Mutating a minibinder against a DNA ligase D phosphoesterase domain

The starting design is a helical, 70-residue minibinder that rests its first and third helices on strands and loops of the target, the 3'-phosphoesterase domain-containing DNA ligase D protein from Nocardioides. All structures and binding outcomes here come from computer prediction, not from experiment.

Target sequence: MTSRFVLHDHRKPSPHFDLRLEEDGVLRSWAVPKGLPDDSAHDRLAVIVGDHDLDHVAYEDEHKTIADEGTWEEHDRDERRFVFSLHGRDGVRRYALIHTGGNQWLLHLTKEQPRSG

Starting design: MSIYEKLAVLEIEYVRDHGREQGKEEESEKIAKKLEKKLKKIRKNPKKARKYYLEAAKLFEAWLYRNVLQ

Folding the sequences together gives this model.
Amino acid sequence: MTSRFVLHDHRKPSPHFDLRLEEDGVLRSWAVPKGLPDDSAHDRLAVIVGDHDLDHVAYEDEHKTIADEGTWEEHDRDERRFVFSLHGRDGVRRYALIHTGGNQWLLHLTKEQPRSG
Amino acid sequence: MSIYEKLAVLEIEYVRDHGREQGKEEESEKIAKKLEKKLKKIRKNPKKARKYYLEAAKLFEAWLYRNVLQ
């Protein structure tokens, strides 16, 4: 089974992004208001939101478009940290989501990236 | 810098940036100041940082849903 991801660019009511990861028959979803981090020195906010149906993975309309898509791969996960790679349109990037116990997570582009194998 | 401090800083920066971009600086500054009070407590009280951060998180989340996500 292929685990898909989508990064939605959502235009309303204010511009923001949503990262969605296919898992257990649903789309696990985080709002990422400023998008994914571009480098490991500048972390981003992520706010976990409600799960979405899998059919949403390809959804677009005049206010919501797909900014990136592909598959994702888990590397490590516990109650505080979730490390994964996104295999997107422009290549592979590894991230960590770090949990605070609330809905806000810290989204970090890791310094070390997965080694090619 | 702890994760709680990092997140509070990012939230404050986001609120202020959004206010400038949307022409709502006065409203945004009211929330930003409330968050800064929590950030100050986070910095002064490492053992209670999670508690104070979760208080800040509730304020920010309510603001985010009202102003950005709806």

On helix 1, the binder's Ile3 and Leu7 lie against the target's Thr100 and Leu106, Glu11 meets Leu45, Tyr14 covers Pro33 and Lys34, and Asp17 forms a salt bridge with Lys34. On helix 3, the binder's Tyr53, Phe60 and Glu61 meet the target's Thr100, Leu45 and Asn103, respectively, while Val68 and Leu69 reach His16. Each mutation is made in the binder and judged against the working design, the best so far, which at first is the starting design.

1. Q: What does Y53H, in helix 3, do to binding? A: It is predicted to be advantageous. Tyr53 rests against the target's Thr100 and Gln104. His53 keeps that packing and adds hydrogen bonds to Thr100, including its backbone, so a smaller ring with polar nitrogens seems to suit this strand. Elsewhere, the binder's Lys6 gains a salt bridge to the target's Asp43, while binder residues Arg50 and Ala57 lose hydrogen bonds. Y53H is carried into the working design.

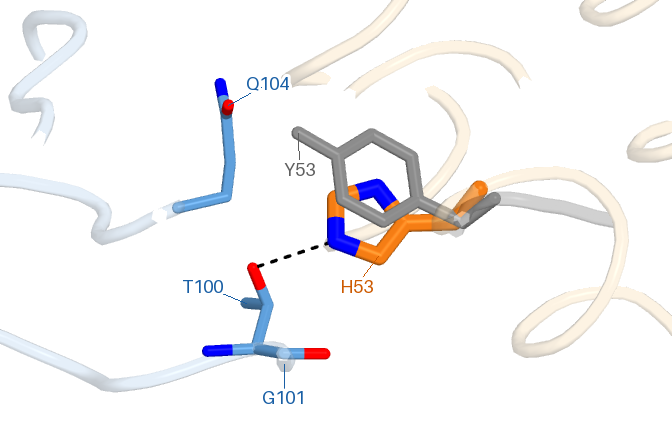
Y53H beside the target's Thr100, Gly101 and Gln104, with the old side chain in gray, the new one in orange and target residues in blue. In every panel, a dashed line is a polar contact in that particular model; the text goes by what most predictions agree on, which may be fewer bonds.

2. Q: How does the design fare with Y14R, in helix 1? A: The mutation is predicted to be severely damaging. Tyr14 lies over the target's loop residues Pro33 and Lys34. Arg14 keeps Pro33 and hydrogen-bonds to Ser14 and the Pro15 backbone, but leaves Lys34. The new bonds probably cannot replace a broad ring, especially with a positive charge brought near a lysine.

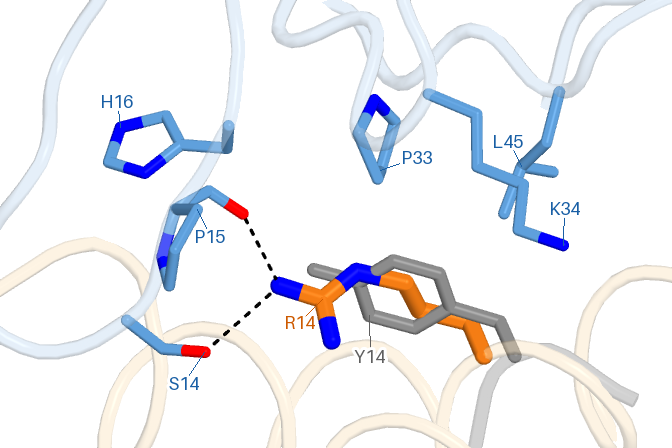
Y14R with the target's Ser14, Pro15, Pro33 and Lys34.

3. Q: What follows from Y65M, in helix 3? A: It is predicted to be tolerated, with essentially no change. Tyr65 only grazes the target's Ile48 and Val49, and Met65 makes no lasting contact, so the ring appears to contribute little. The working design keeps Tyr65.

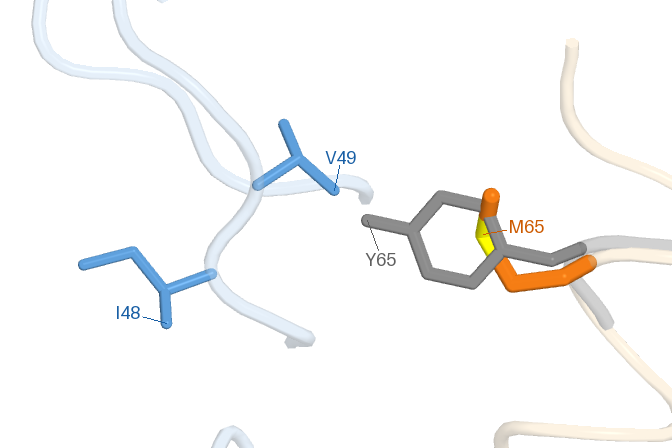
Y65M near the target's Ile48 and Val49.

4. Q: What is the effect of E61Q, in helix 3? A: This design's mutation is predicted to be advantageous. Both side chains lie against the target's Val47, but where Glu61 hydrogen-bonds to Asn103, Gln61 bonds to Gln104. A neutral amide can donate as well as accept a hydrogen bond, and may be easier to place beside a valine than a charged group. The working design now carries Y53H and E61Q.

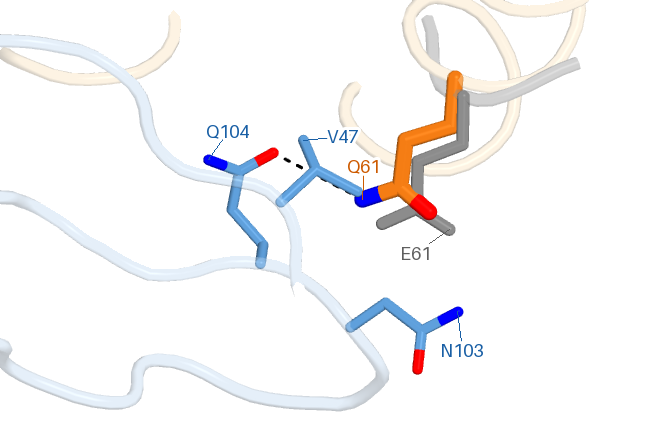
E61Q with the target's Val47, Asn103 and Gln104.

5. Q: How does L7Q, in helix 1, affect binding? A: It is predicted to be damaging. Leu7 nestles among the target's Thr100, Gln104 and Leu106. Gln7 hydrogen-bonds to Thr100 and still touches Leu106, but no longer packs against Gln104. The binder's Glu11 gains a bond to Gln104, while its Arg50 comes near the like-charged target Arg80. Nonpolar packing seems to matter more here than added hydrogen bonds.

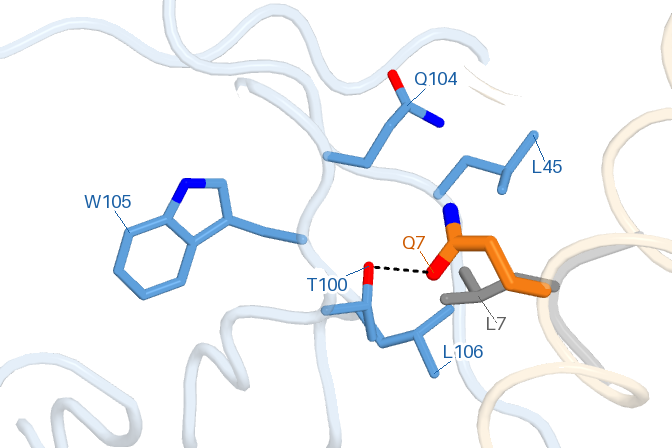
L7Q among the target's Thr100, Gln104, Trp105 and Leu106.

6. Q: What happens with Y65R, in helix 3? A: The mutation is predicted to be highly damaging. Like Tyr65, Arg65 only brushes the target's Ile48 and Val49, and it also skims Val47 and Asn103. Such faint contacts do not explain the loss. Since methionine is tolerated, the positive charge may be responsible.

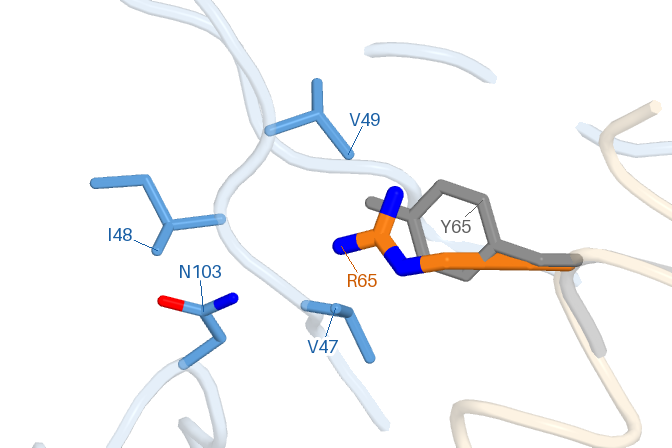
Y65R near the target's Val47, Ile48, Val49 and Asn103.

7. Q: What does F60Y, in helix 3, change? A: It is predicted to be tolerated, leaving binding about the same. Tyr60 sits on the target's Leu45 as Phe60 does, although the binder's Ile3 and Lys6 lose some packing. The shared aromatic ring probably does the work, with no net benefit from the hydroxyl. The working design keeps Phe60.

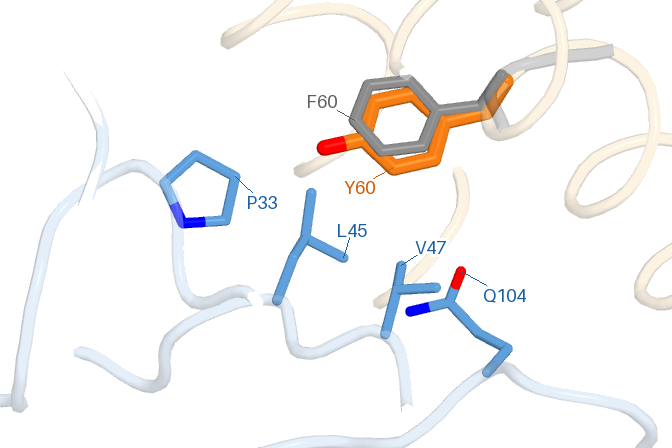
F60Y with the target's Pro33, Leu45, Val47 and Gln104.

8. Q: How does a design with L64M, in helix 3, compare? A: The swap is predicted to be damaging. Leucine and methionine both touch the target's Pro33, but the binder's Gln61 loses its hydrogen bond to the target's Gln104. The longer, more flexible methionine may unsettle this neighbor one helical turn away.

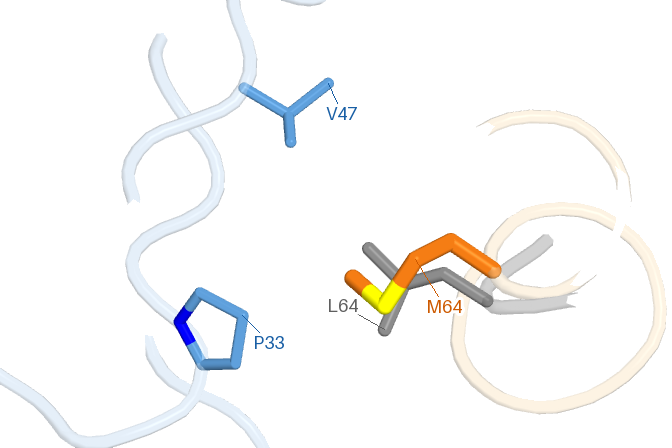
L64M beside the target's Pro33 and Val47.

9. Q: What comes of Q61M, in helix 3? A: It is predicted to be damaging. Met61 lies against the target's Val47, Asn103 and Gln104, but lacks the hydrogen bond that Gln61 makes to Gln104. The binder's Glu11 bonds to Gln104 instead, and its Leu64 shifts from Pro33 to Val47. Wider packing apparently does not compensate for the missing amide.

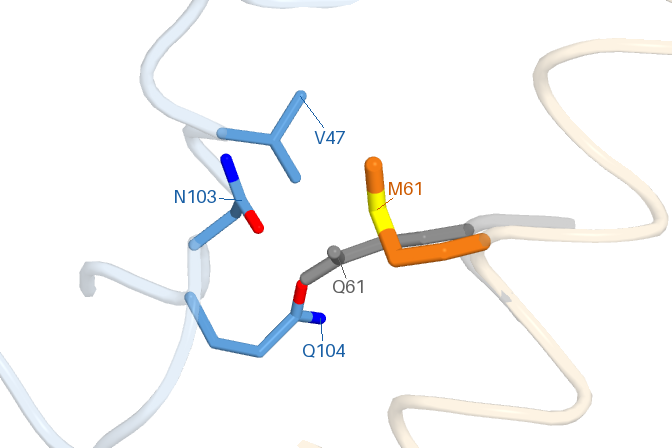
Q61M with the target's Val47, Asn103 and Gln104.

10. Q: How does the design respond to E13R, in helix 1? A: This mutation is predicted to be very damaging. Neither Glu13 nor Arg13 stays in contact with the target, so contacts offer no explanation. Reversing the charge might disturb the binder's own helices or its longer-range attraction to the target.

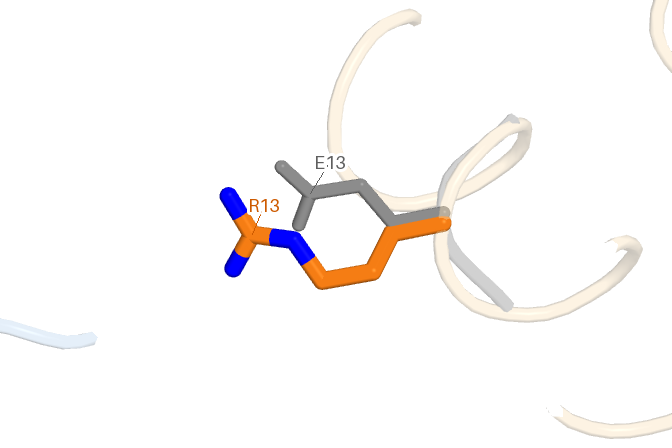
E13R, with no target residue close enough to be drawn.

11. Q: What does F60K do in helix 3? A: It is predicted to be severely damaging. Phe60 covers the target's Leu45, whereas with Lys60 no reliable binding arrangement emerges. A flexible, charged chain is probably a poor substitute for a flat ring against this nonpolar strand residue.

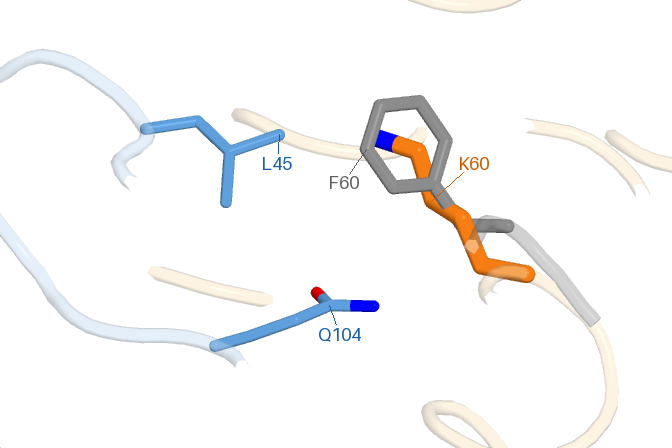
F60K with the target's Leu45 and Gln104.

12. Q: Where does E11L, in helix 1, leave the design? A: The mutation is predicted to be highly damaging. Leu11 touches the target's Leu45 just as Glu11 does, but the binder's His53 loses its bond to the Thr100 backbone and its packing on Gln104. Glutamate may help position the helices through its charge or polarity. A nonpolar neighbor alone is thus no guarantee that leucine will fit.

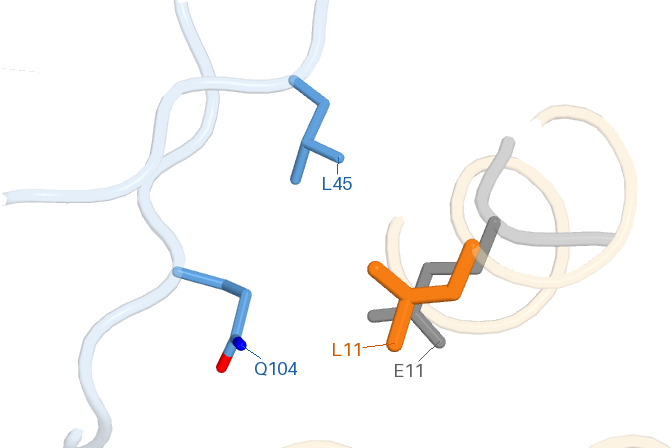
E11L with the target's Leu45 and Gln104.

13. Q: What is the outcome of F60L, in helix 3? A: It is predicted to be strongly damaging. The packing of Phe60 on the target's Leu45 gives way to an uncertain placement. With tyrosine tolerated but neither lysine nor leucine, the position seems to need an aromatic ring's size and shape, beyond simple hydrophobicity.

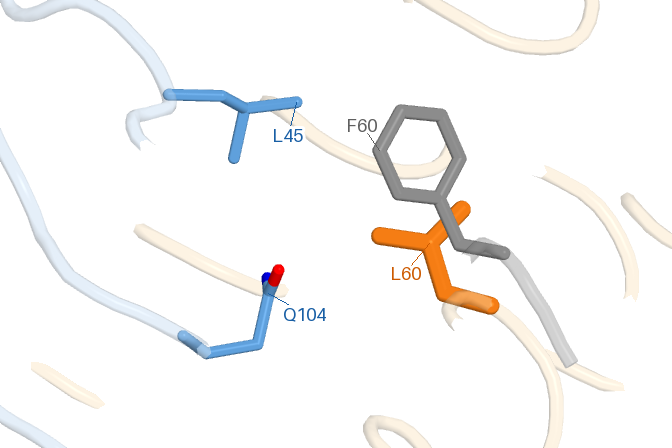
F60L with the target's Leu45 and Gln104.

14. Q: What about V68L, at the end of helix 3? A: The change is predicted to be very damaging. Leu68 retains valine's packing on the target's Ser14 and His16 and its backbone hydrogen bond to His16, and the binder's Leu64 gains contact with Val47. These contacts do not account for the drop, though the longer side chain may fit the space poorly.

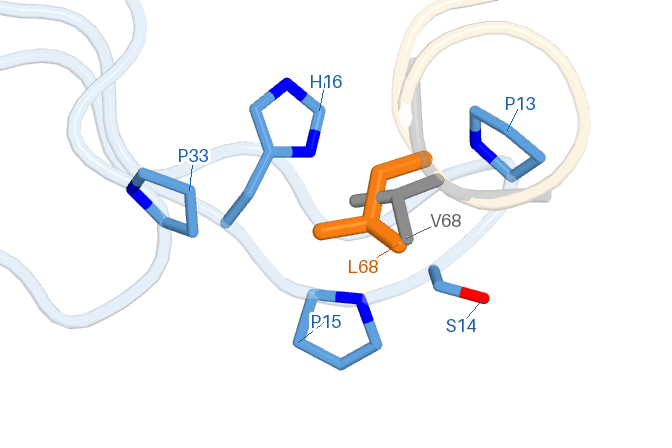
V68L beside the target's Ser14, Pro15 and His16.

15. Q: How does Q61R, in helix 3, turn out? A: It is predicted to be severely damaging. Arg61 packs against the target's Val47 and Asn103 but gives up the hydrogen bond to Gln104, which the binder's Glu11 picks up. Methionine loses that bond at a smaller cost, suggesting an extra penalty for arginine's bulk or charge.

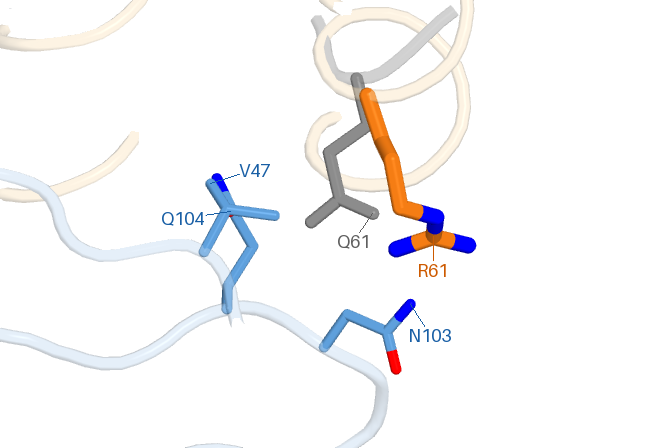
Q61R with the target's Val47, Asn103 and Gln104.

16. Q: What results from L7R, in helix 1? A: The mutation is predicted to be damaging. Arg7 leaves the target's Thr100 and Leu106, reaches Leu45, and hydrogen-bonds to Gln104 and the backbones of Ala46 and Trp105. The binder's Gln61 also loses contact with Val47. As with glutamine, new polar bonds do not seem to repay the loss of leucine's fit.

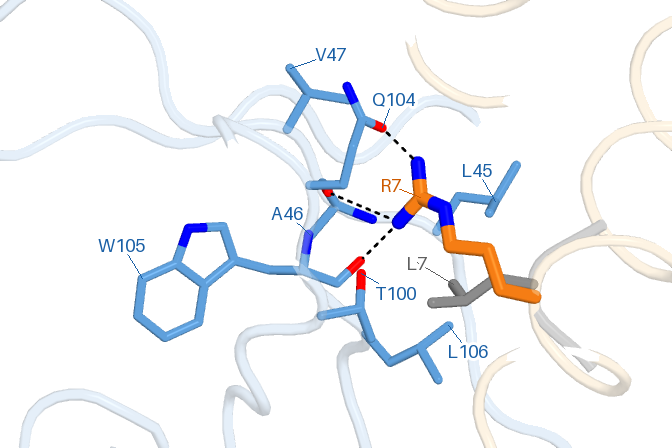
L7R among the target's Leu45, Ala46, Thr100, Gln104, Trp105 and Leu106.

17. Q: What does Q61L, in helix 3, do to the design? A: It is predicted to be damaging. Leu61 touches the target's Val47 and Asn103 but cannot hydrogen-bond to Gln104 through its side chain. Glutamate, methionine, arginine and leucine all lack that bond and all fall short of glutamine, which suggests that it matters.

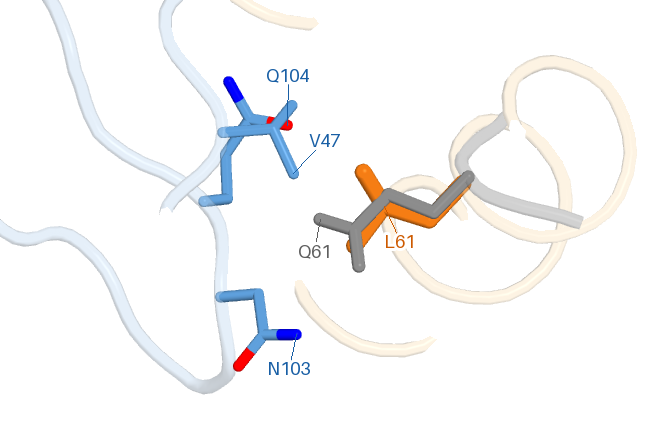
Q61L with the target's Val47, Asn103 and Gln104.

The best design overall carries Y53H and E61Q. It is predicted to bind far better than the starting design, and its interface is modelled with confidence.

Final design: MSIYEKLAVLEIEYVRDHGREQGKEEESEKIAKKLEKKLKKIRKNPKKARKYHLEAAKLFQAWLYRNVLQ

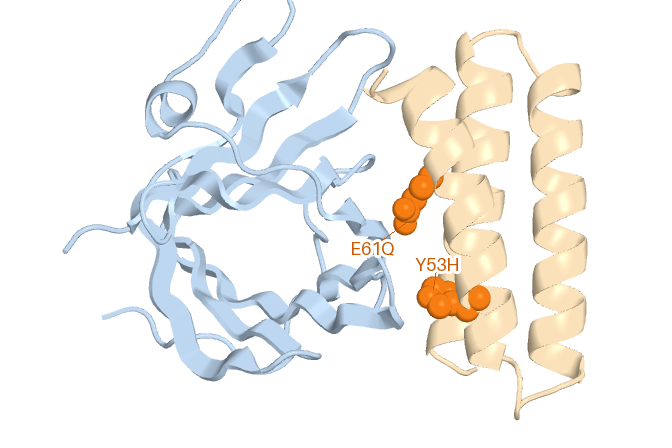
The whole final complex, with the target in pale blue, the binder in pale orange and the side chains that differ from the start as orange spheres.

What does this target want from a binder? The predictions favor aromatic rings at binder position 60, against the target's Leu45, and at position 14, over Pro33 and Lys34. They favor leucine at position 7, against Thr100 and Leu106, leucine at 64, beside Pro33, and a compact valine at 68, against Ser14 and His16. The preferred polar groups are histidine at 53, bonding to Thr100, and glutamine at 61, bonding to Gln104, with glutamate retained at 11 and 13. The salt bridges from the binder's Lys6 and Asp17 to the target's Asp43 and Lys34 are present, though their value is untested.

The predictions argue against trading well-fitted nonpolar side chains for extra hydrogen bonds, and against assuming that a similar hydrophobic residue will serve at 60, 64 or 68. They also disfavor new positive charge at every position tried (7, 13, 14, 60, 61 and 65), even where the side chain has little or no contact with the target.